# A nanobody on the helices of an anti-sigma F factor antagonist

One arginine on the anti-sigma F factor antagonist of a Clostridiaceae bacterium meets all three binding loops of the starting nanobody. Beside it lies a hydrophobic patch, and farther along the helical surface is a cluster of charged side chains. All structures and outcomes here are computed, and none has been checked by experiment.

Target sequence: MNLQVKFSNKGNILIVRLIGELDHHASDYVRRKIDGEMIKPTTKNIIFDLSNLSFMDSSGIGIIMGRYRAISRINGQIAVACSNAQILKLLEMSGISKVIQIFSDADKAVKSMLGVTKK

Starting nanobody: QVQLQESGGGLVQAGGSLTLSCAVSGLTFSDYDMGWFRQAPGKEREFVAAIFSLISFAYYTDSVKGRFTISRDNAKNTVFLQMNSLKPEDTAVYYCAASEDITDFFSGRLDAIYYWGQGTQVTVSS

Modelled complex:
Amino acid sequence: MNLQVKFSNKGNILIVRLIGELDHHASDYVRRKIDGEMIKPTTKNIIFDLSNLSFMDSSGIGIIMGRYRAISRINGQIAVACSNAQILKLLEMSGISKVIQIFSDADKAVKSMLGVTKK
Amino acid sequence: QVQLQESGGGLVQAGGSLTLSCAVSGLTFSDYDMGWFRQAPGKEREFVAAIFSLISFAYYTDSVKGRFTISRDNAKNTVFLQMNSLKPEDTAVYYCAASEDITDFFSGRLDAIYYWGQGTQVTVSS
Repeated sequence: MNLQVKFSNKGNILIVRLIGELDHHASDYVRRKIDGEMIKPTTKNIIFDLSNLSFMDSSGIGIIMGRYRAISRINGQIAVACSNAQILKLLEMSGISKVIQIFSDADKAVKSMLGVTKK
Repeated sequence: QVQLQESGGGLVQAGGSLTLSCAVSGLTFSDYDMGWFRQAPGKEREFVAAIFSLISFAYYTDSVKGRFTISRDNAKNTVFLQMNSLKPEDTAVYYCAASEDITDFFSGRLDAIYYWGQGTQVTVSS
């Protein structure tokens, strides 16, 4: 499996860093890792950092949107950080950008969420 | 109680078309992603197509891409499968399924999908 999932936190923001290739073979592993981390009571918001992905297919859209629904149930925010042109095209074609804001990097996504939560 | 009721199956000649419908009651339809599976005799139930509730994105198994189209009508609580250019190998019982997490349809873990219809038979003759 050519995929790693790494987590970091900024307050109540969970940052999910995906490294390698995210396809349907990796999707169950990735989903289980993220869901295990999201159940912590301190998690309110989530950022998917896709900056280190070399490949993503449509199964990645499902993972992001399933977590979007879960975070929305607790009135949290979700964002995606991505600069890879091929993955950005998939995100746009899927319509995900209509419901989830996409940033060029995770630091920008964090700053946007802290601006909303600070008010 | 939740009910998923498929309809529209039948006998059709190869190259023909059918539209399957699945009427859903007992749940908040807009909260659920919808999918179609099929099972030929002696075979495992396999994924066919799925459609997300919150975005207009659809997923298809490779063997039906370009021939099948999944759609949903939230006002009628109904999901559809338009099947064109049907082949004898499309012969199966077709099942409607509902899940709050569309990745349940891709995981190969059919026991993770809690809501299923009773199925509708599609038979494609040569």

Numbering runs sequentially along each chain, without an antibody scheme. That arginine is target R69. In the starting model, the binder's CDR2 covers target M65, Y68 and I96, while acidic residues in CDR3 pair with target R31 and R67. Each variant is made from and compared with the current lead, initially this starting design.

## CDR2 and the surface around target M65

What does S53->G do in the binder's CDR2?

Prediction: The variant is level with the current lead and is not kept. Serine hydrogen-bonds to target R69, whereas glycine hardly reaches it, which suggests that this bond contributes little.

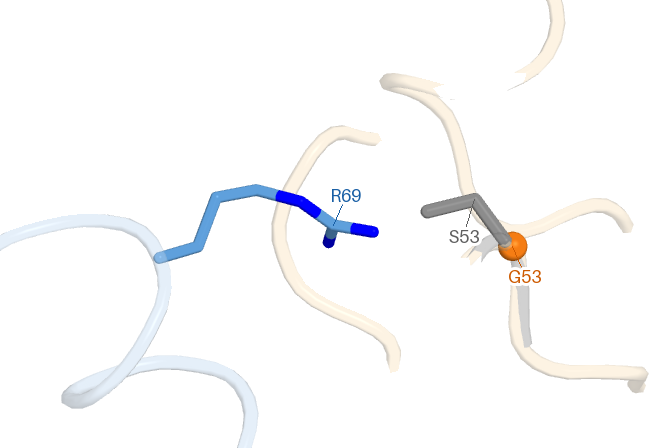
S53->G beside target R69, with the old side chain in gray, the new one in orange and target residues in blue. In every panel, a dashed line is a polar contact in that particular model; only those that persist from model to model count as bonds in the text.

How does I55->Y fare in the same loop?

Prediction: It underperforms in silico, so isoleucine stays. Binder I55 rests against target M65, S94 and I96, but tyrosine finds no stable contact. Binder L54 also loses target M65, although binder F52 gains target R69. The larger, polar-tipped ring probably fits poorly where a compact aliphatic group sits.

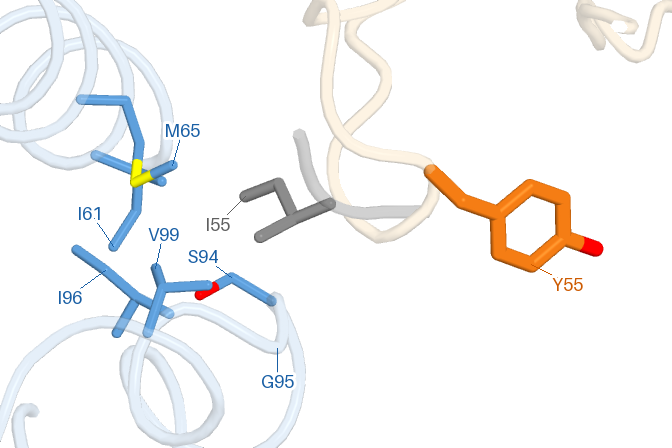
I55->Y among target I61, M65, S94, G95, I96 and V99.

## The loops facing the target's arginines

What comes of D31->Y/F52->W/E100->Y/D101->Q, spread over all three loops?

Prediction: The variant underperforms by a wide margin and is dropped. In the current lead, binder D31 and E100 make backbone hydrogen bonds to target R69, binder F52 touches target M65, and binder D101 forms salt bridges with target R31 and R67. The variant cannot be placed reliably. Removing acids opposite a basic surface may hurt, but no single substitution can be blamed.

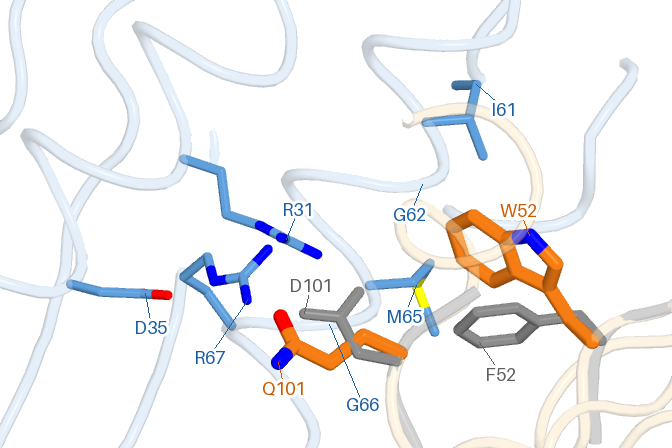
D101->Q and F52->W laid onto the earlier pose, near target R31, D35, M65 and R67.

And I55->D/F57->Y/T103->V/R109->S, in CDR2 and CDR3?

Prediction: This set also underperforms heavily, with no dependable pose, and is discarded. It puts a charge where binder I55 meets hydrophobic target residues and adds a hydroxyl to binder F57, near target S58 and S94. It also removes the groups that bond to target R31 and D28, from binder T103 and R109 respectively. Any of these could contribute.

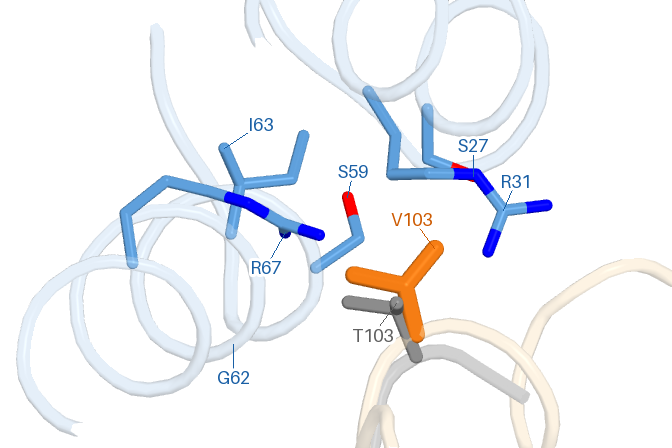
T103->V near target S27, R31, G62 and I63.

What is the effect of D31->Q in CDR1?

Prediction: Performance is essentially unchanged, and the current lead stands. The hydrogen bond to target R69 uses the binder's backbone, so glutamine preserves it. Binder E100 picks up a contact with target R73, without evident benefit.

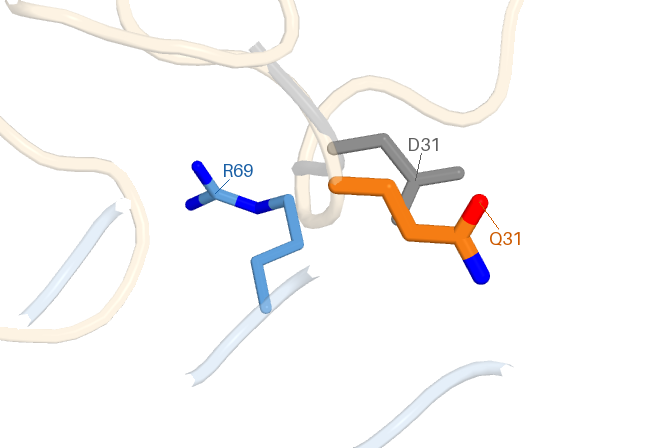
D31->Q beside target R69.

Where does Y32->I/D33->Y/I55->H/D101->Y leave the design?

Prediction: It underperforms severely in silico and is set aside. Binder Y32 only grazes target R69, but binder D33 forms a salt bridge with it, as binder D101 does with target R31 and R67. Tyrosines cannot supply those charges, and histidine makes binder position 55 more polar. No trustworthy pose emerges, so these remain possible causes.

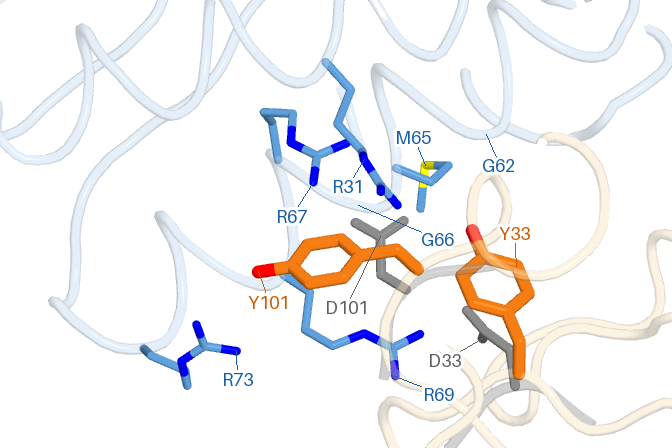
D101->Y and D33->Y laid onto the earlier pose, near target R31, R67, R69 and R73.

## The helix from target G62 to R69

What happens with T103->N in CDR3?

Prediction: The variant outperforms the current lead in silico and replaces it. Threonine hydrogen-bonds to target R31 and lies against target G62 and I63. Asparagine instead rests on R31 and G62 and bonds to the backbone of G62. Binder Y59 gains a bond to the backbone of target S58, while binder I102 loses target G62. Glycine leaves the helix backbone accessible, which may suit the longer reach of an amide.

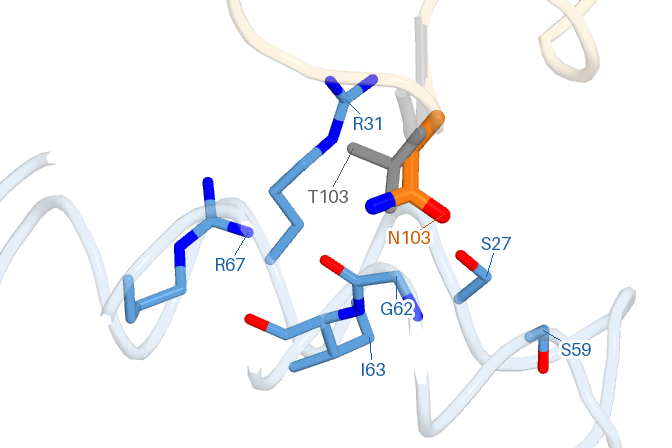
T103->N among target S27, R31, S59, G62, I63 and R67.

Does S56->Q in CDR2 make a difference?

Prediction: It performs on a par with the current lead and is not adopted. Both side chains merely brush target S94, so this position appears peripheral.

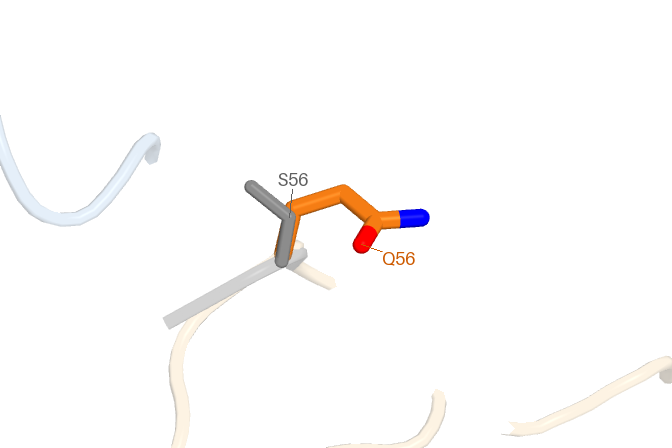
S56->Q, with no target residue close enough to be drawn.

What about S56->G/N103->T/R109->K/D111->G, across CDR2 and CDR3?

Prediction: The combination underperforms and is not kept. Binder position 56 loses its faint touch on target S94, lysine at 109 keeps a positive charge near target R32, and binder position 111 has no stable contact either way. Threonine at 103 resumes its earlier contacts, giving up the bond to the target backbone. That reversal is the likeliest cause, since threonine and asparagine have already been compared alone.

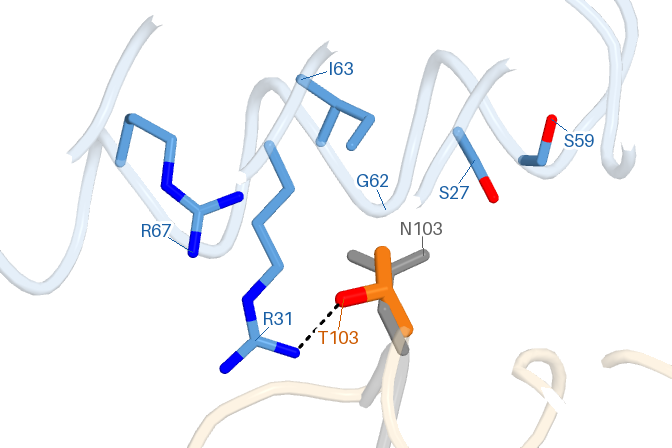
N103->T near target R31, G62 and I63.

How does the design respond to S53->W in CDR2?

Prediction: It outperforms by a large margin in silico and becomes the current lead. Serine's hydrogen bond to target R69 gives way to a ring lying against target M65, Y68 and R69, and binder L54 now reaches target V99. The broad indole probably covers nonpolar surface, including the arginine's stem, that serine leaves open.

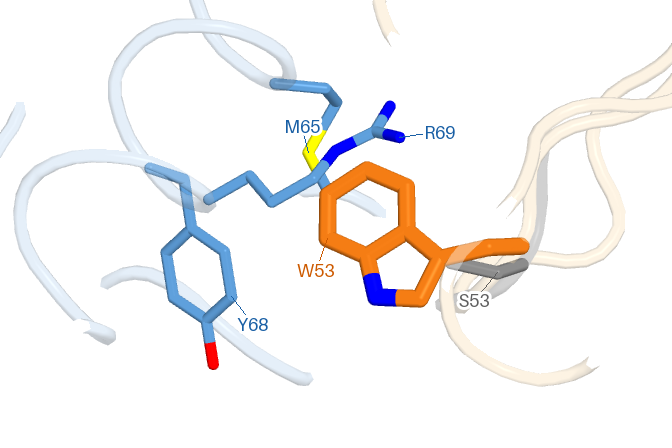
S53->W beside target M65, Y68 and R69.

What follows from F52->H/L54->N/Y59->N/D101->Y, in CDR2 and CDR3?

Prediction: The variant underperforms sharply and is dropped. In the current lead, binder F52 and L54 together cover target I61, G62, M65, Y68 and V99, and binder Y59 bonds to the backbone of target S58 and G62. Smaller polar replacements plausibly weaken that cover, while binder position 101 loses the charge for its salt bridges. The variant has no reliable placement, and these effects cannot be separated.

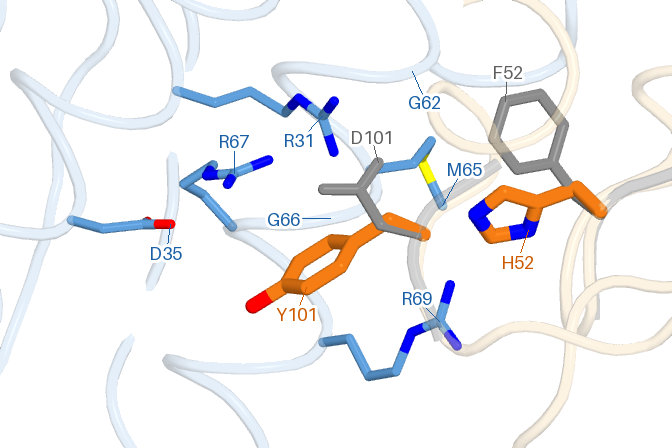
D101->Y and F52->H laid onto the earlier pose, near target R31, M65, R67 and R69.

How does Y32->F/L54->G/D101->G/N103->Y compare?

Prediction: It underperforms greatly, without settling into a credible pose, and the current lead stays. Binder position 32 has little contact to lose, but the glycines remove a hydrophobic side chain and a paired acid. Tyrosine may also be too bulky where binder N103 bonds, in this lead, to target S27 and the backbone of target I63. Their individual shares are unknown.

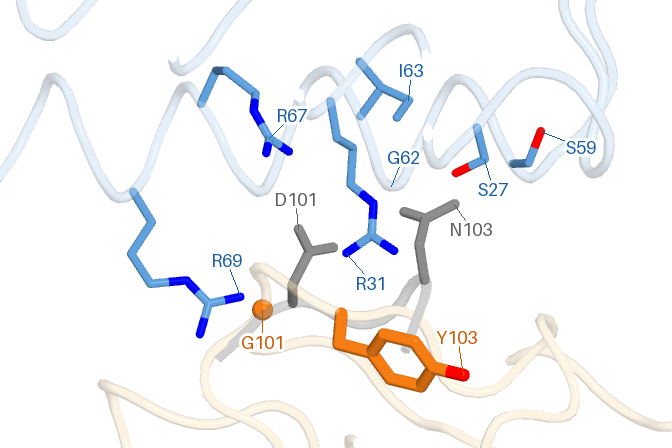
N103->Y and D101->G laid onto the earlier pose, near target S27, R31, G62, I63 and R67.

## The neighborhood of target R69

What does D31->S change in CDR1?

Prediction: The result is a tie, and aspartate stays. Serine keeps the backbone hydrogen bond to target R69, as glutamine does, so the side chain seems to matter little among these polar options.

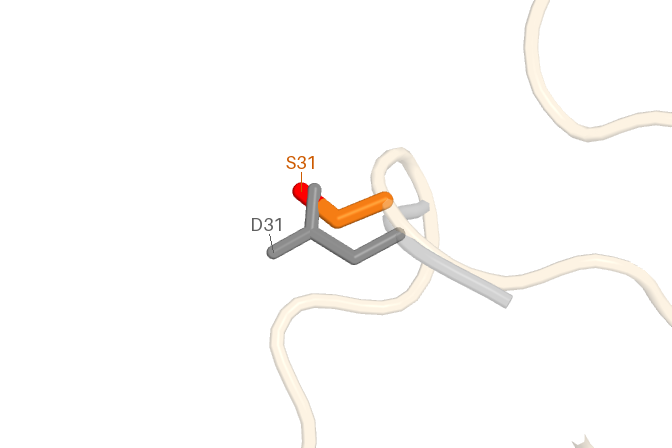
D31->S, with no target residue near enough to be drawn.

What is the result of W53->G in CDR2?

Prediction: Glycine underperforms in silico, so tryptophan is retained. Packing against target M65, Y68 and R69 shrinks to a faint touch on R69, and binder L54 loses target V99. This supports the inference that the ring's coverage is what counts here.

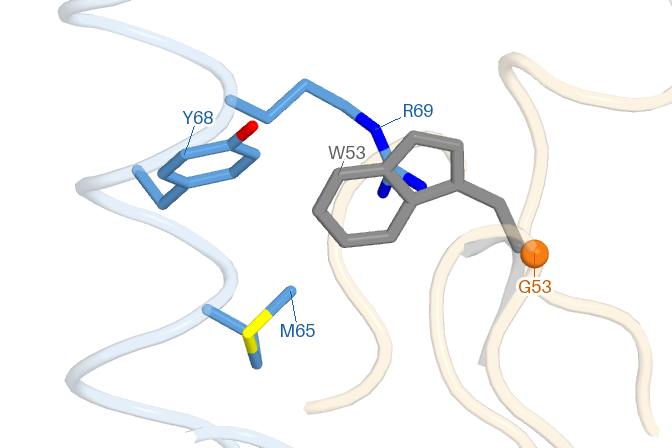
W53->G beside target M65, Y68 and R69.

Does shortening a CDR3 acid with E100->D matter?

Prediction: The variant roughly matches the current lead and is not carried forward. Either acid makes a backbone hydrogen bond to target R69 and a salt bridge with target R73. Binder I102 regains target G62, to no clear effect.

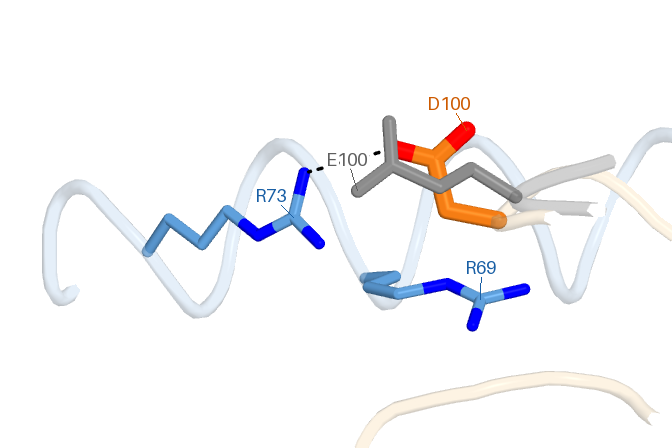
E100->D beside target R69 and R73.

## The surface around target S58 and I61

What do F52->D/E100->D/F105->L/S107->L do together in CDR2 and CDR3?

Prediction: This variant outperforms in silico, and all four substitutions enter the current lead. Binder position 52 gives up packing on target I61, G62 and M65, keeping only a slight touch on M65. Binder D100 retains the backbone bond to target R69 but lacks the salt bridge with target R73. Binder position 105 still has no stable contact, and 107 only skims the target, now at H24 and S27 as well as D28 and R31.

These contacts do not explain the gain. It may come from CDR2 settling differently, as binder W53 gains a bond to the backbone of target M65 and binder I55 gains target G95 and I96. No one substitution can take the credit.

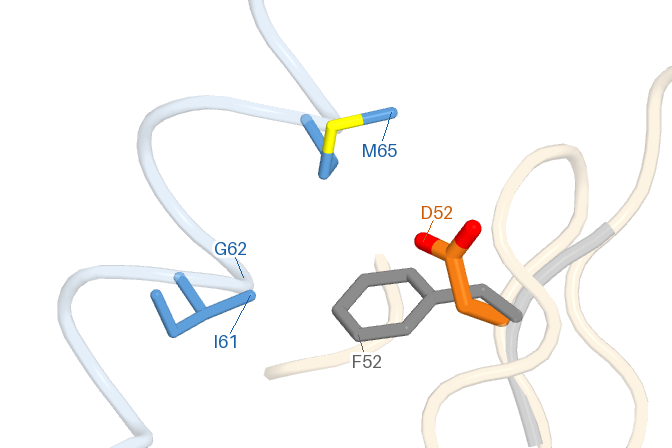
F52->D beside target I61, G62 and M65.

How does F57->M play out in CDR2?

Prediction: Methionine underperforms by a wide margin, and phenylalanine stays. Contact with target I61 and S94 survives, but that with target S58 goes. Binder Y59 also loses its bond to the backbone of target G62, and binder N103 loses target S27 and R31. The rigid ring may brace the neighboring contacts in a way a flexible chain cannot.

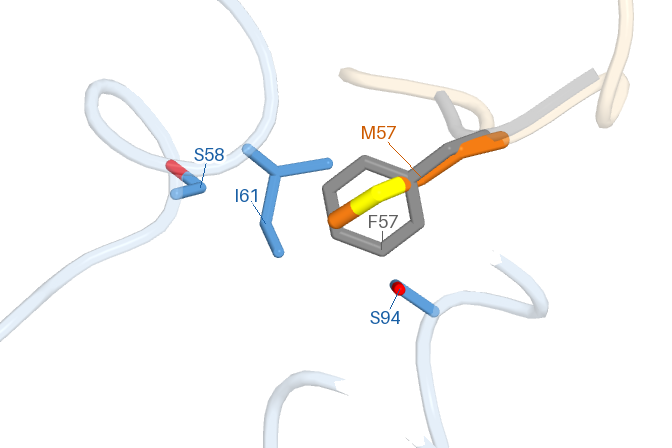
F57->M beside target S58, I61 and S94.

And what of the nearby Y59->I?

Prediction: It underperforms in silico and is not kept. Isoleucine still touches target S58 but has no hydroxyl to bond to the backbone of target S58 and G62. Binder I102 loses target G62, and binder N103 loses target S27 and R31. New contacts, from binder N103 to target S59 and binder F106 to target S58, apparently do not compensate.

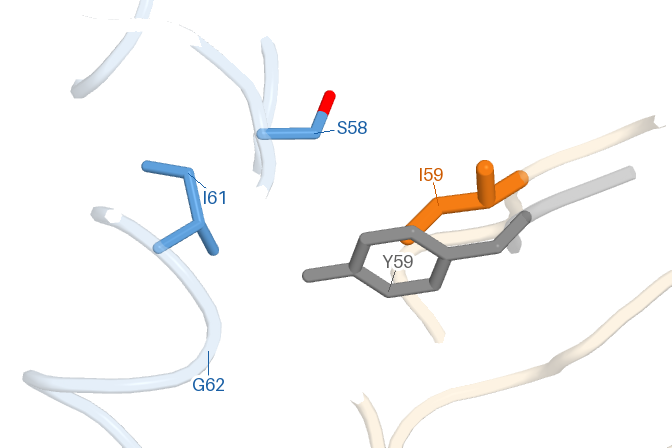
Y59->I beside target S58, I61 and G62.

## The whole interface

The best design carries F52->D/S53->W/E100->D/T103->N/F105->L/S107->L. It far outperforms the start in silico, and its interface is predicted with confidence.

Final nanobody: QVQLQESGGGLVQAGGSLTLSCAVSGLTFSDYDMGWFRQAPGKEREFVAAIDWLISFAYYTDSVKGRFTISRDNAKNTVFLQMNSLKPEDTAVYYCAASDDINDLFLGRLDAIYYWGQGTQVTVSS

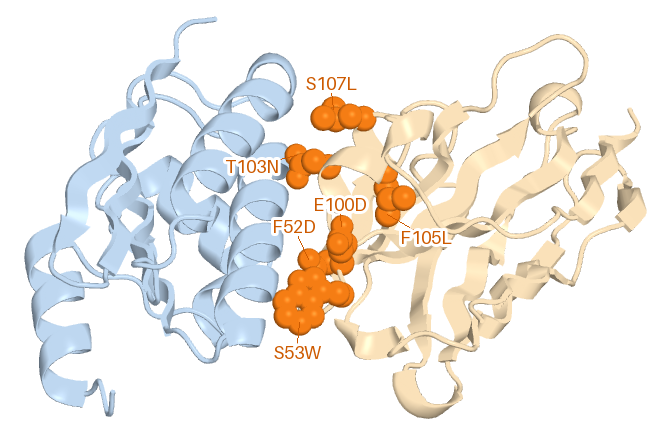
The final complex, with the target in pale blue, the binder in pale orange and side chains that differ from the start as orange spheres.

The predictions favor a CDR2 that covers the patch around target M65, with a large aromatic at binder position 53, aliphatic side chains at 54 and 55, phenylalanine at 57, and tyrosine at 59 to reach the target backbone. In CDR3 they favor a small amide at 103, next to target G62. The best model also keeps acids at binder 33, facing target R69, and at 101 and 104, facing target R31, although these acids and binder L54 are never changed alone.

Binder positions 31, 56 and 100 tolerate the polar substitutions tried singly. The predictions disfavor tyrosine at binder 55, methionine at 57, isoleucine at 59 and a very small residue at 53, along with combinations that remove paired charges while disturbing the hydrophobic cover.